Client: The target is the photosystem II reaction center Psb28 protein.

Target sequence: MAVIQFIQGVNEDVIPDVRLTRSRDGSTGTATFRFANPKVLEAQTTNKGTITGMYLVDEEGELVTRDVNARFVNGKPQGIEAVYIMQSKEDWDRFMRFMERYSEDNGLTFTKANST

Starting nanobody: EVQLVESGGGVVQPGGSLRLSCAASGFDFDFRPMYWYRQAAGIERELIASITPLGRANYVDSVKGRFTISRDNSENTMYLQMNSLRAEDTGLYYCASAKEVVFTRKAVEMDYWGQGTLVTVSS

Consultant: Every structure and outcome here is a computed prediction, and none rests on a binding measurement.

Client: Numbering sequentially along each chain, what do the binder mutations Leu54→Arg and Ala107→Tyr do?

Consultant: Together they are predicted to be helpful, and this variant becomes the baseline. In CDR2, Leu54 lies against target Met96, Arg97 and Glu100. Arginine keeps the Met96 contact and forms a salt bridge with that glutamate. In CDR3, Ala107 hardly reaches the target, whereas tyrosine rests along target Lys112, Ala113 and Asn114. Both charge pairing and fuller coverage could contribute, though neither mutation is tested alone.

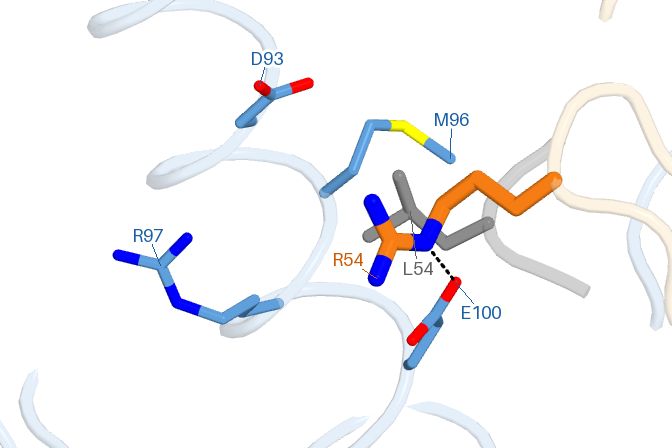
Leu54→Arg near target Asp93, Met96, Arg97 and Glu100, with the old side chain gray, the new one orange and target residues blue. The close-ups each come from a single predicted structure, whose polar contacts are dashed; the text counts only contacts that most of the models share.

Client: What about Tyr35→Phe with Lys106→Arg?

Consultant: This variant outperforms the baseline in silico, so both mutations carry forward. Binder position 35 gives up a hydrogen bond to the backbone of target Thr111, but its ring sits against Thr111 and Ala113. Lys106 only grazes target Asp17 in the baseline, while arginine makes a salt bridge with it. Binder Leu47 also gains contact with target Ala113. The hydroxyl seems dispensable, but the credit belongs to the pair.

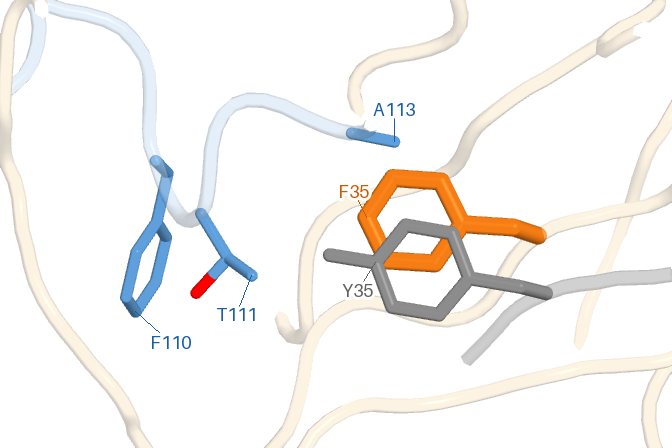
Tyr35→Phe beside target Phe110, Thr111 and Ala113.

Client: How does Asp28→Pro with Phe35→Tyr fare?

Consultant: It is predicted to be very damaging. In the baseline, Asp28 just brushes target Arg22, and Phe35 meets target Thr111 and Ala113. The variant cannot be placed reliably on the target, so there are no new contacts to interpret. Proline may distort CDR1, since earlier designs dock with Tyr35, but that is an inference.

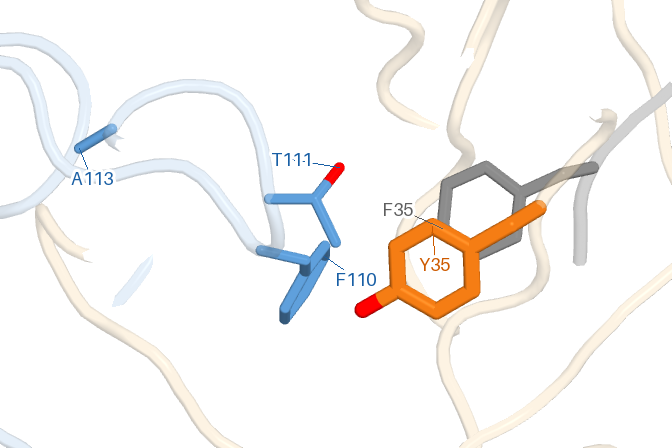
Phe35→Tyr with target Phe110, Thr111 and Ala113.

Client: And Phe31→Tyr on its own?

Consultant: That is predicted to be strongly harmful. Phe31, in CDR1, nestles against target Leu20, Thr21, Arg22 and Trp92. Tyrosine keeps only Arg22 and Trp92, and neighboring binder Asp30 loses its salt bridge to target Arg22. The site probably has little room for a hydroxyl, which adds length and is costly to bury without a partner.

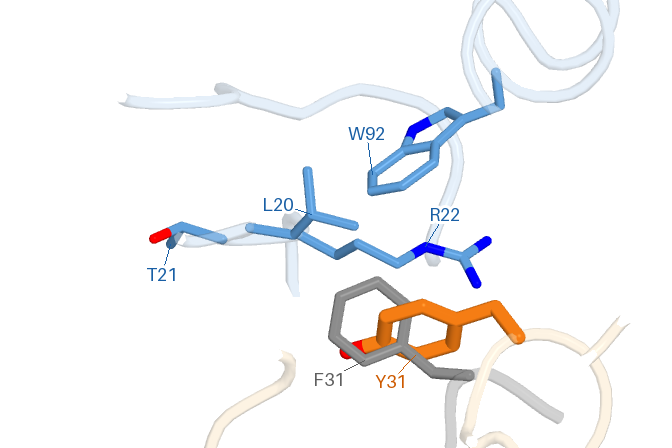
Phe31→Tyr among target Leu20, Thr21, Arg22 and Trp92.

Client: What happens with Phe31→Ile and Tyr107→Pro?

Consultant: The variant underperforms badly in silico. Of the target residues around Phe31, isoleucine reaches only Trp92. Proline merely skims target Lys112 and Asn114, where tyrosine lies along the loop. Removing the aromatic rings plausibly leaves both patches poorly covered, although their shares of the loss are unclear.

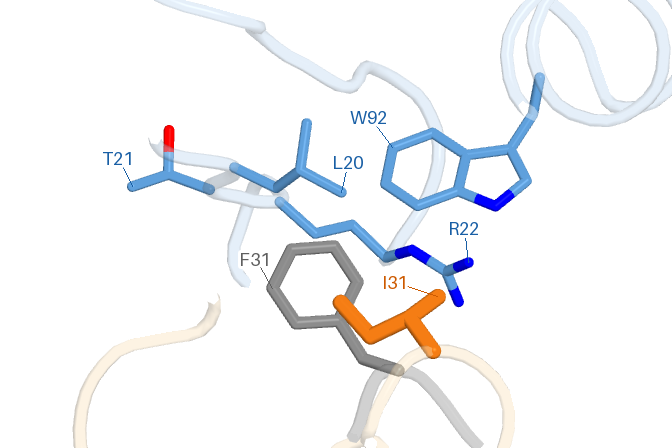
Phe31→Ile among target Leu20, Thr21, Arg22 and Trp92.

Client: And Phe31→Tyr combined with Arg106→Pro?

Consultant: The pair is predicted to be highly damaging. Tyr31 again lets go of target Leu20 and Thr21. Pro106 touches target Thr111 and Lys112 but cannot replace the salt bridge to Asp17, and the binder shifts its position. Because Tyr31 is very harmful alone, this says little about proline's own cost.

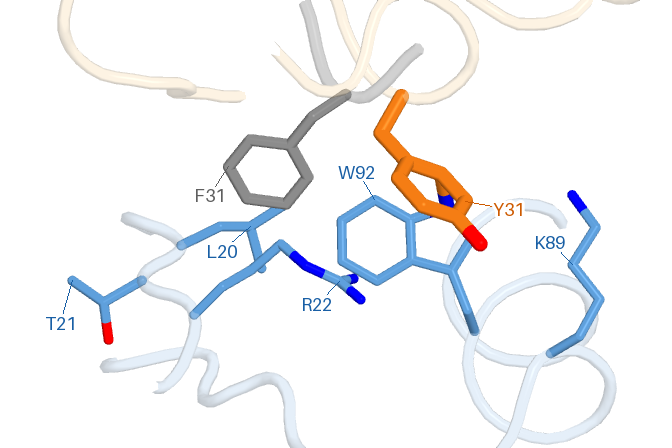
Phe31→Tyr with target Leu20, Thr21, Arg22, Lys89 and Trp92.

Client: What do Val102→Tyr and Arg105→Trp do in CDR3?

Consultant: They are predicted to do great harm. Val102 contacts target Val18 and Arg19 while its backbone hydrogen-bonds to target Thr111. Tyrosine retains only Arg19. Trp105 keeps target Leu108 and adds Ile15, but loses the arginine's backbone hydrogen bond to target Lys112. The bulkier residues may keep the target's C-terminal loop from lying alongside CDR3.

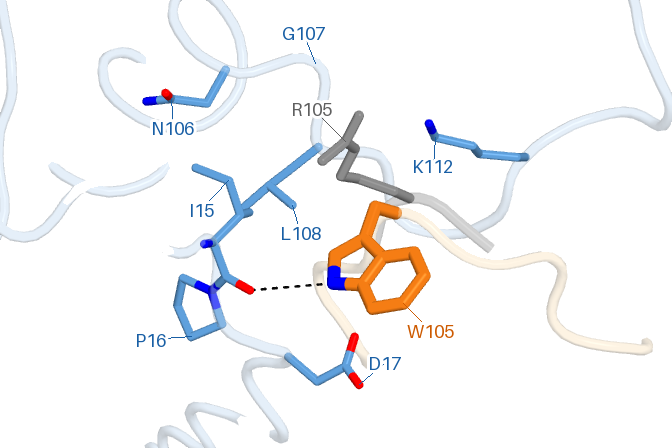
Arg105→Trp near target Ile15, Leu108 and Lys112.

Client: How about Asp28→Asn with Phe103→Leu?

Consultant: This variant falls far below the baseline in silico. Asp28 has only a marginal contact with target Arg22, but Phe103 sits in a hydrophobic cluster of target Val18, Leu20, Met96, Met99, Leu108 and Phe110. No trustworthy arrangement emerges for the new complex. Losing the ring is the likelier cause, though the pairing prevents a firm assignment.

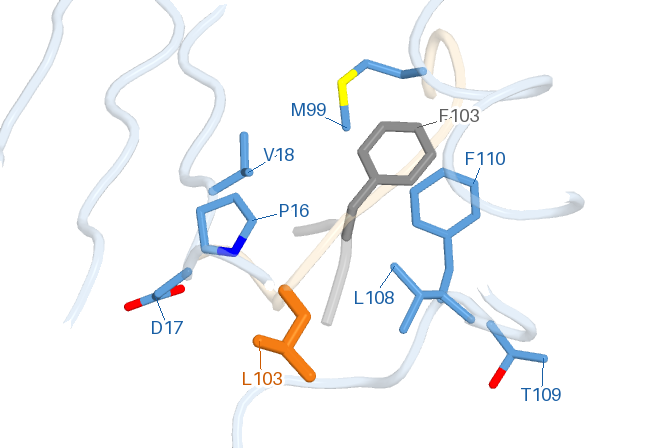
Phe103→Leu near target Val18, Met99, Leu108 and Phe110.

Client: What does Phe103→Val do alone?

Consultant: It is predicted to be severely damaging. Valine preserves the backbone hydrogen bond to target Val18 and still touches Met99, Leu108 and Phe110. However, the ring's packing against target Val18, Leu20 and Met96 disappears. Being hydrophobic is apparently insufficient here, and the side chain also needs the size to span the pocket.

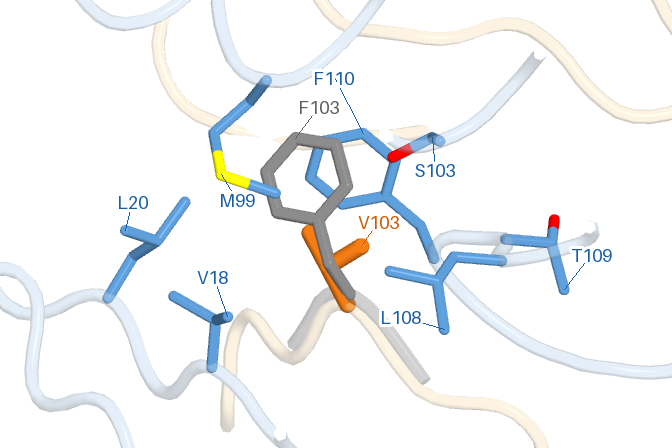
Phe103→Val near target Val18, Leu20, Met99, Leu108 and Phe110.

Client: And Phe35→Tyr with Arg106→Ser?

Consultant: In silico, that underperforms by a wide margin. Tyr35 hydrogen-bonds to target Thr111 and exchanges the Ala113 contact for Phe110. Serine, short and uncharged, loses the salt bridge to target Asp17. The binder's framework residues Tyr37 and Leu47 also lose hydrogen bonds to target Asn114 and Ser115. This supports keeping Phe35 and Arg106 together without showing which matters more.

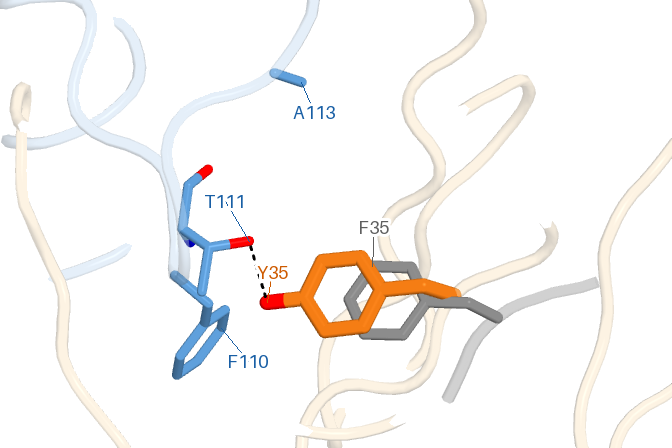
Phe35→Tyr next to target Phe110, Thr111 and Ala113.

Client: What comes of Phe31→Tyr with Tyr107→Ala?

Consultant: The combination is predicted to be very harmful. Tyr31 once more misses target Leu20 and Thr21. Alanine keeps target Asn114 but loses the tyrosine's contacts with Lys112 and Ala113. The mutation at binder position 31 could explain a large drop by itself, so the effect of alanine remains uncertain.

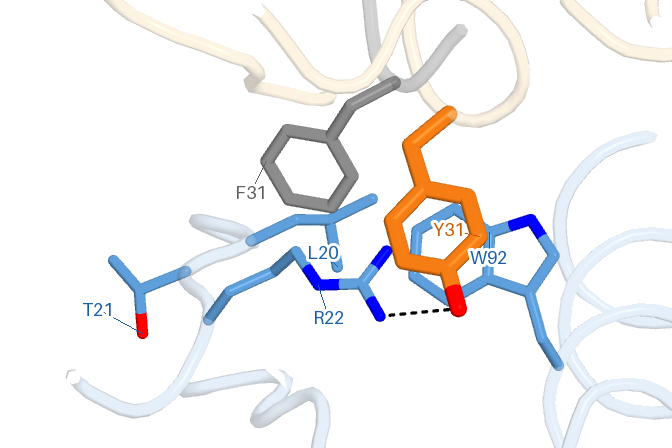
Phe31→Tyr beside target Leu20, Thr21, Arg22 and Trp92.

Client: How does Phe103→Tyr compare with the baseline?

Consultant: It is predicted to be harmful, though less so than valine. The ring keeps its backbone hydrogen bond and most of its hydrophobic neighbors, trading packing against target Val18 for contact with target Ser103. Binder Pro33, Phe35 and Tyr37 each lose a contact with the target's C-terminal loop. An aromatic ring seems to fill the pocket better than a small side chain, but the hydroxyl may disturb its seating.

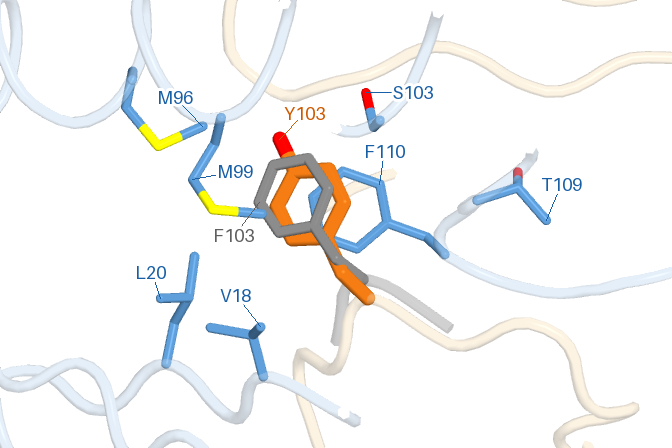
Phe103→Tyr near target Val18, Leu20, Met96, Met99, Ser103 and Phe110.

Client: What about Thr104→Met?

Consultant: This mutation is predicted to be strongly damaging. Threonine hydrogen-bonds to target Asp17. Methionine still touches that aspartate and keeps the backbone pairing with target Thr109, but has no hydroxyl to offer. Placing a longer, nonpolar group against a carboxylate is a likely penalty, and binder contacts with target Thr111, Ala113 and Asn114 are lost too.

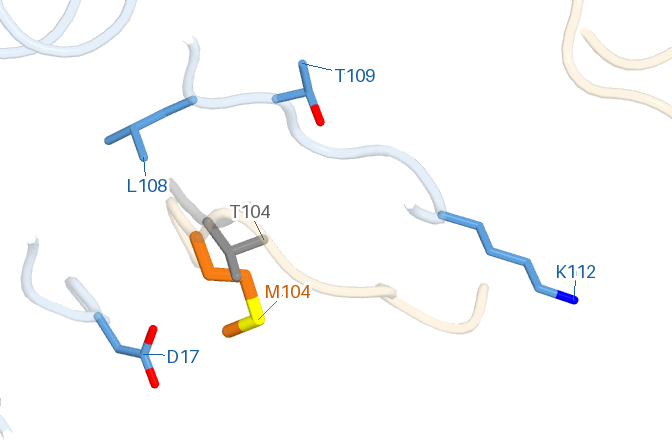
Thr104→Met with target Asp17, Leu108, Thr109 and Lys112.

Client: And Pro33→Tyr with Ala98→Met?

Consultant: The variant greatly underperforms in silico. Pro33 rests against target Phe110 and Thr111, whereas tyrosine keeps only Phe110. Binder position 98 just exchanges a faint contact with Thr111 for one with Phe110. Framework hydrogen bonds to target Asn114 and Ser115 vanish, suggesting that the added bulk displaces this loop.

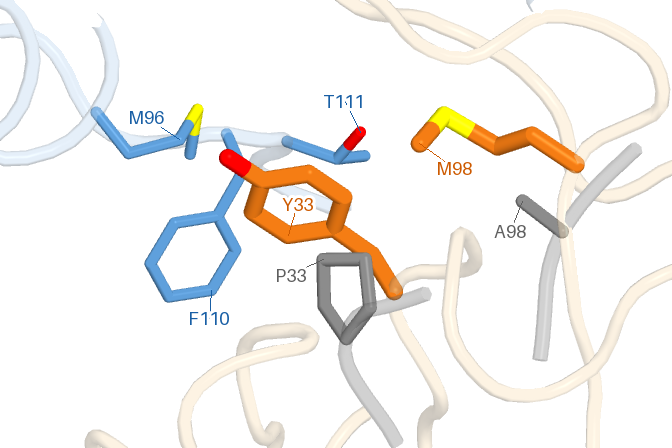
Pro33→Tyr and Ala98→Met near target Met96, Phe110 and Thr111.

Client: What does Gly55→Asp do?

Consultant: It is predicted to be advantageous and joins the baseline. Neither glycine nor aspartate has a lasting contact with the target, so direct contacts do not explain the gain. Nearby, binder Arg54 adds a salt bridge to target Asp93, and binder Arg56 settles against target Glu100. Aspartate may help by shaping CDR2 or orienting these arginines.

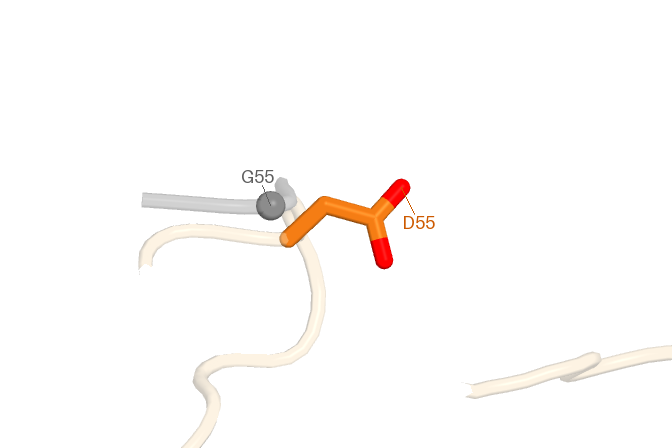
Gly55→Asp, with no target residue close enough to be drawn.

Client: How does Phe35→Pro with Arg54→Tyr fare?

Consultant: It is predicted to be highly harmful. Tyr54 loses the salt bridges to target Asp93 and Glu100 and the contact with Met96, leaving it just grazing Trp92 and Asp93. Pro35 keeps target Thr111 but loses Ala113. Both the missing positive charge and proline's backbone constraints could contribute.

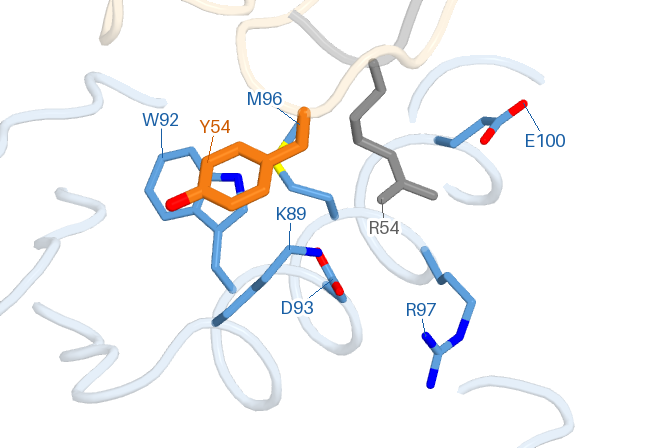
Arg54→Tyr near target Trp92, Asp93, Met96 and Glu100.

Client: And Tyr107→Pro by itself?

Consultant: It underperforms the baseline in silico. Proline keeps target Asn114 but gives up Lys112 and Ala113, and binder Phe103 loses touch with target Leu108. As a lone mutation, it supports a role for Tyr107, perhaps through the ring's broad surface, although proline could also strain CDR3.

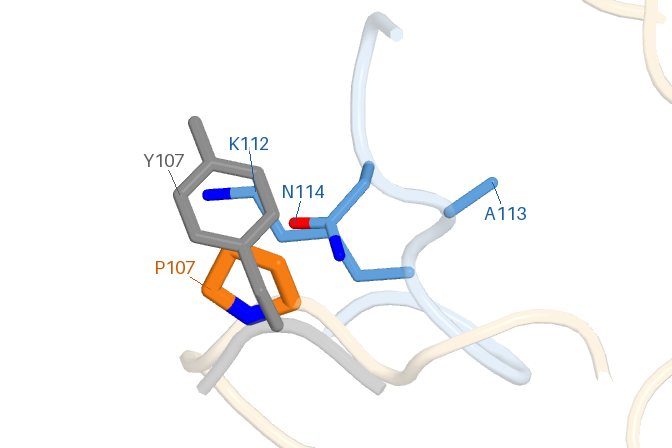
Tyr107→Pro beside target Lys112, Ala113 and Asn114.

Client: Which design comes out best overall?

Consultant: It is the one carrying Tyr35→Phe, Leu54→Arg, Gly55→Asp, Lys106→Arg and Ala107→Tyr. It far outperforms the starting nanobody in silico, and its interface is predicted with confidence.

Final sequence: EVQLVESGGGVVQPGGSLRLSCAASGFDFDFRPMFWYRQAAGIERELIASITPRDRANYVDSVKGRFTISRDNSENTMYLQMNSLRAEDTGLYYCASAKEVVFTRRYVEMDYWGQGTLVTVSS

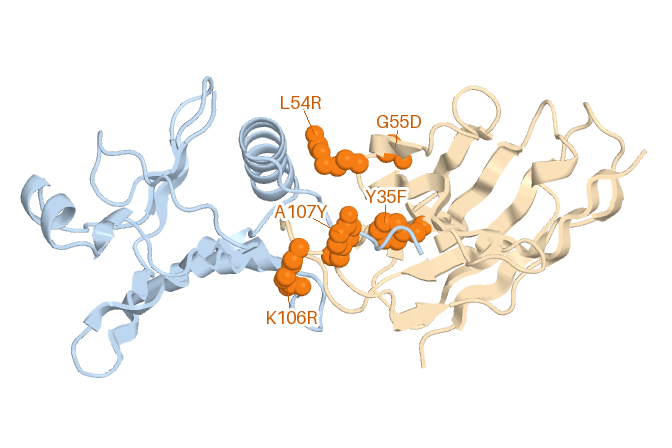
The whole final complex, with the target pale blue, the binder pale orange and side chains that differ from the start as orange spheres.

Client: What does this target want from a binder?

Consultant: The predictions favor phenylalanine at binder positions 31 and 103. The first fits between target Trp92 and the strand from Leu20 to Arg22, and the second fills the hydrophobic pocket around target Val18, Met99 and Phe110. They also favor matching the target's acidic residues, with binder Thr104 and Arg106 at Asp17, Arg54 at Asp93 and Glu100, and Arg56 at that same glutamate. Binder Asp55 may support those CDR2 arginines indirectly. Conversely, binder Asp30 and Glu100 pair with target Arg22 and Arg19, though no variant tests them.

In the model, the CDR3 backbone pairs with both the target's strand at Val18 and Leu20 and its C-terminal loop. Binder Pro33, Phe35 and Tyr107 cover that loop, assisted by framework Tyr37 and Leu47.

The predictions argue against hydroxyls or smaller side chains at binder positions 31 and 103, methionine at 104 and proline at 107. With less certainty, because the mutations come in pairs, they also disfavor added bulk at 33, 98, 102 and 105, and removing the positive charge at 54 or 106.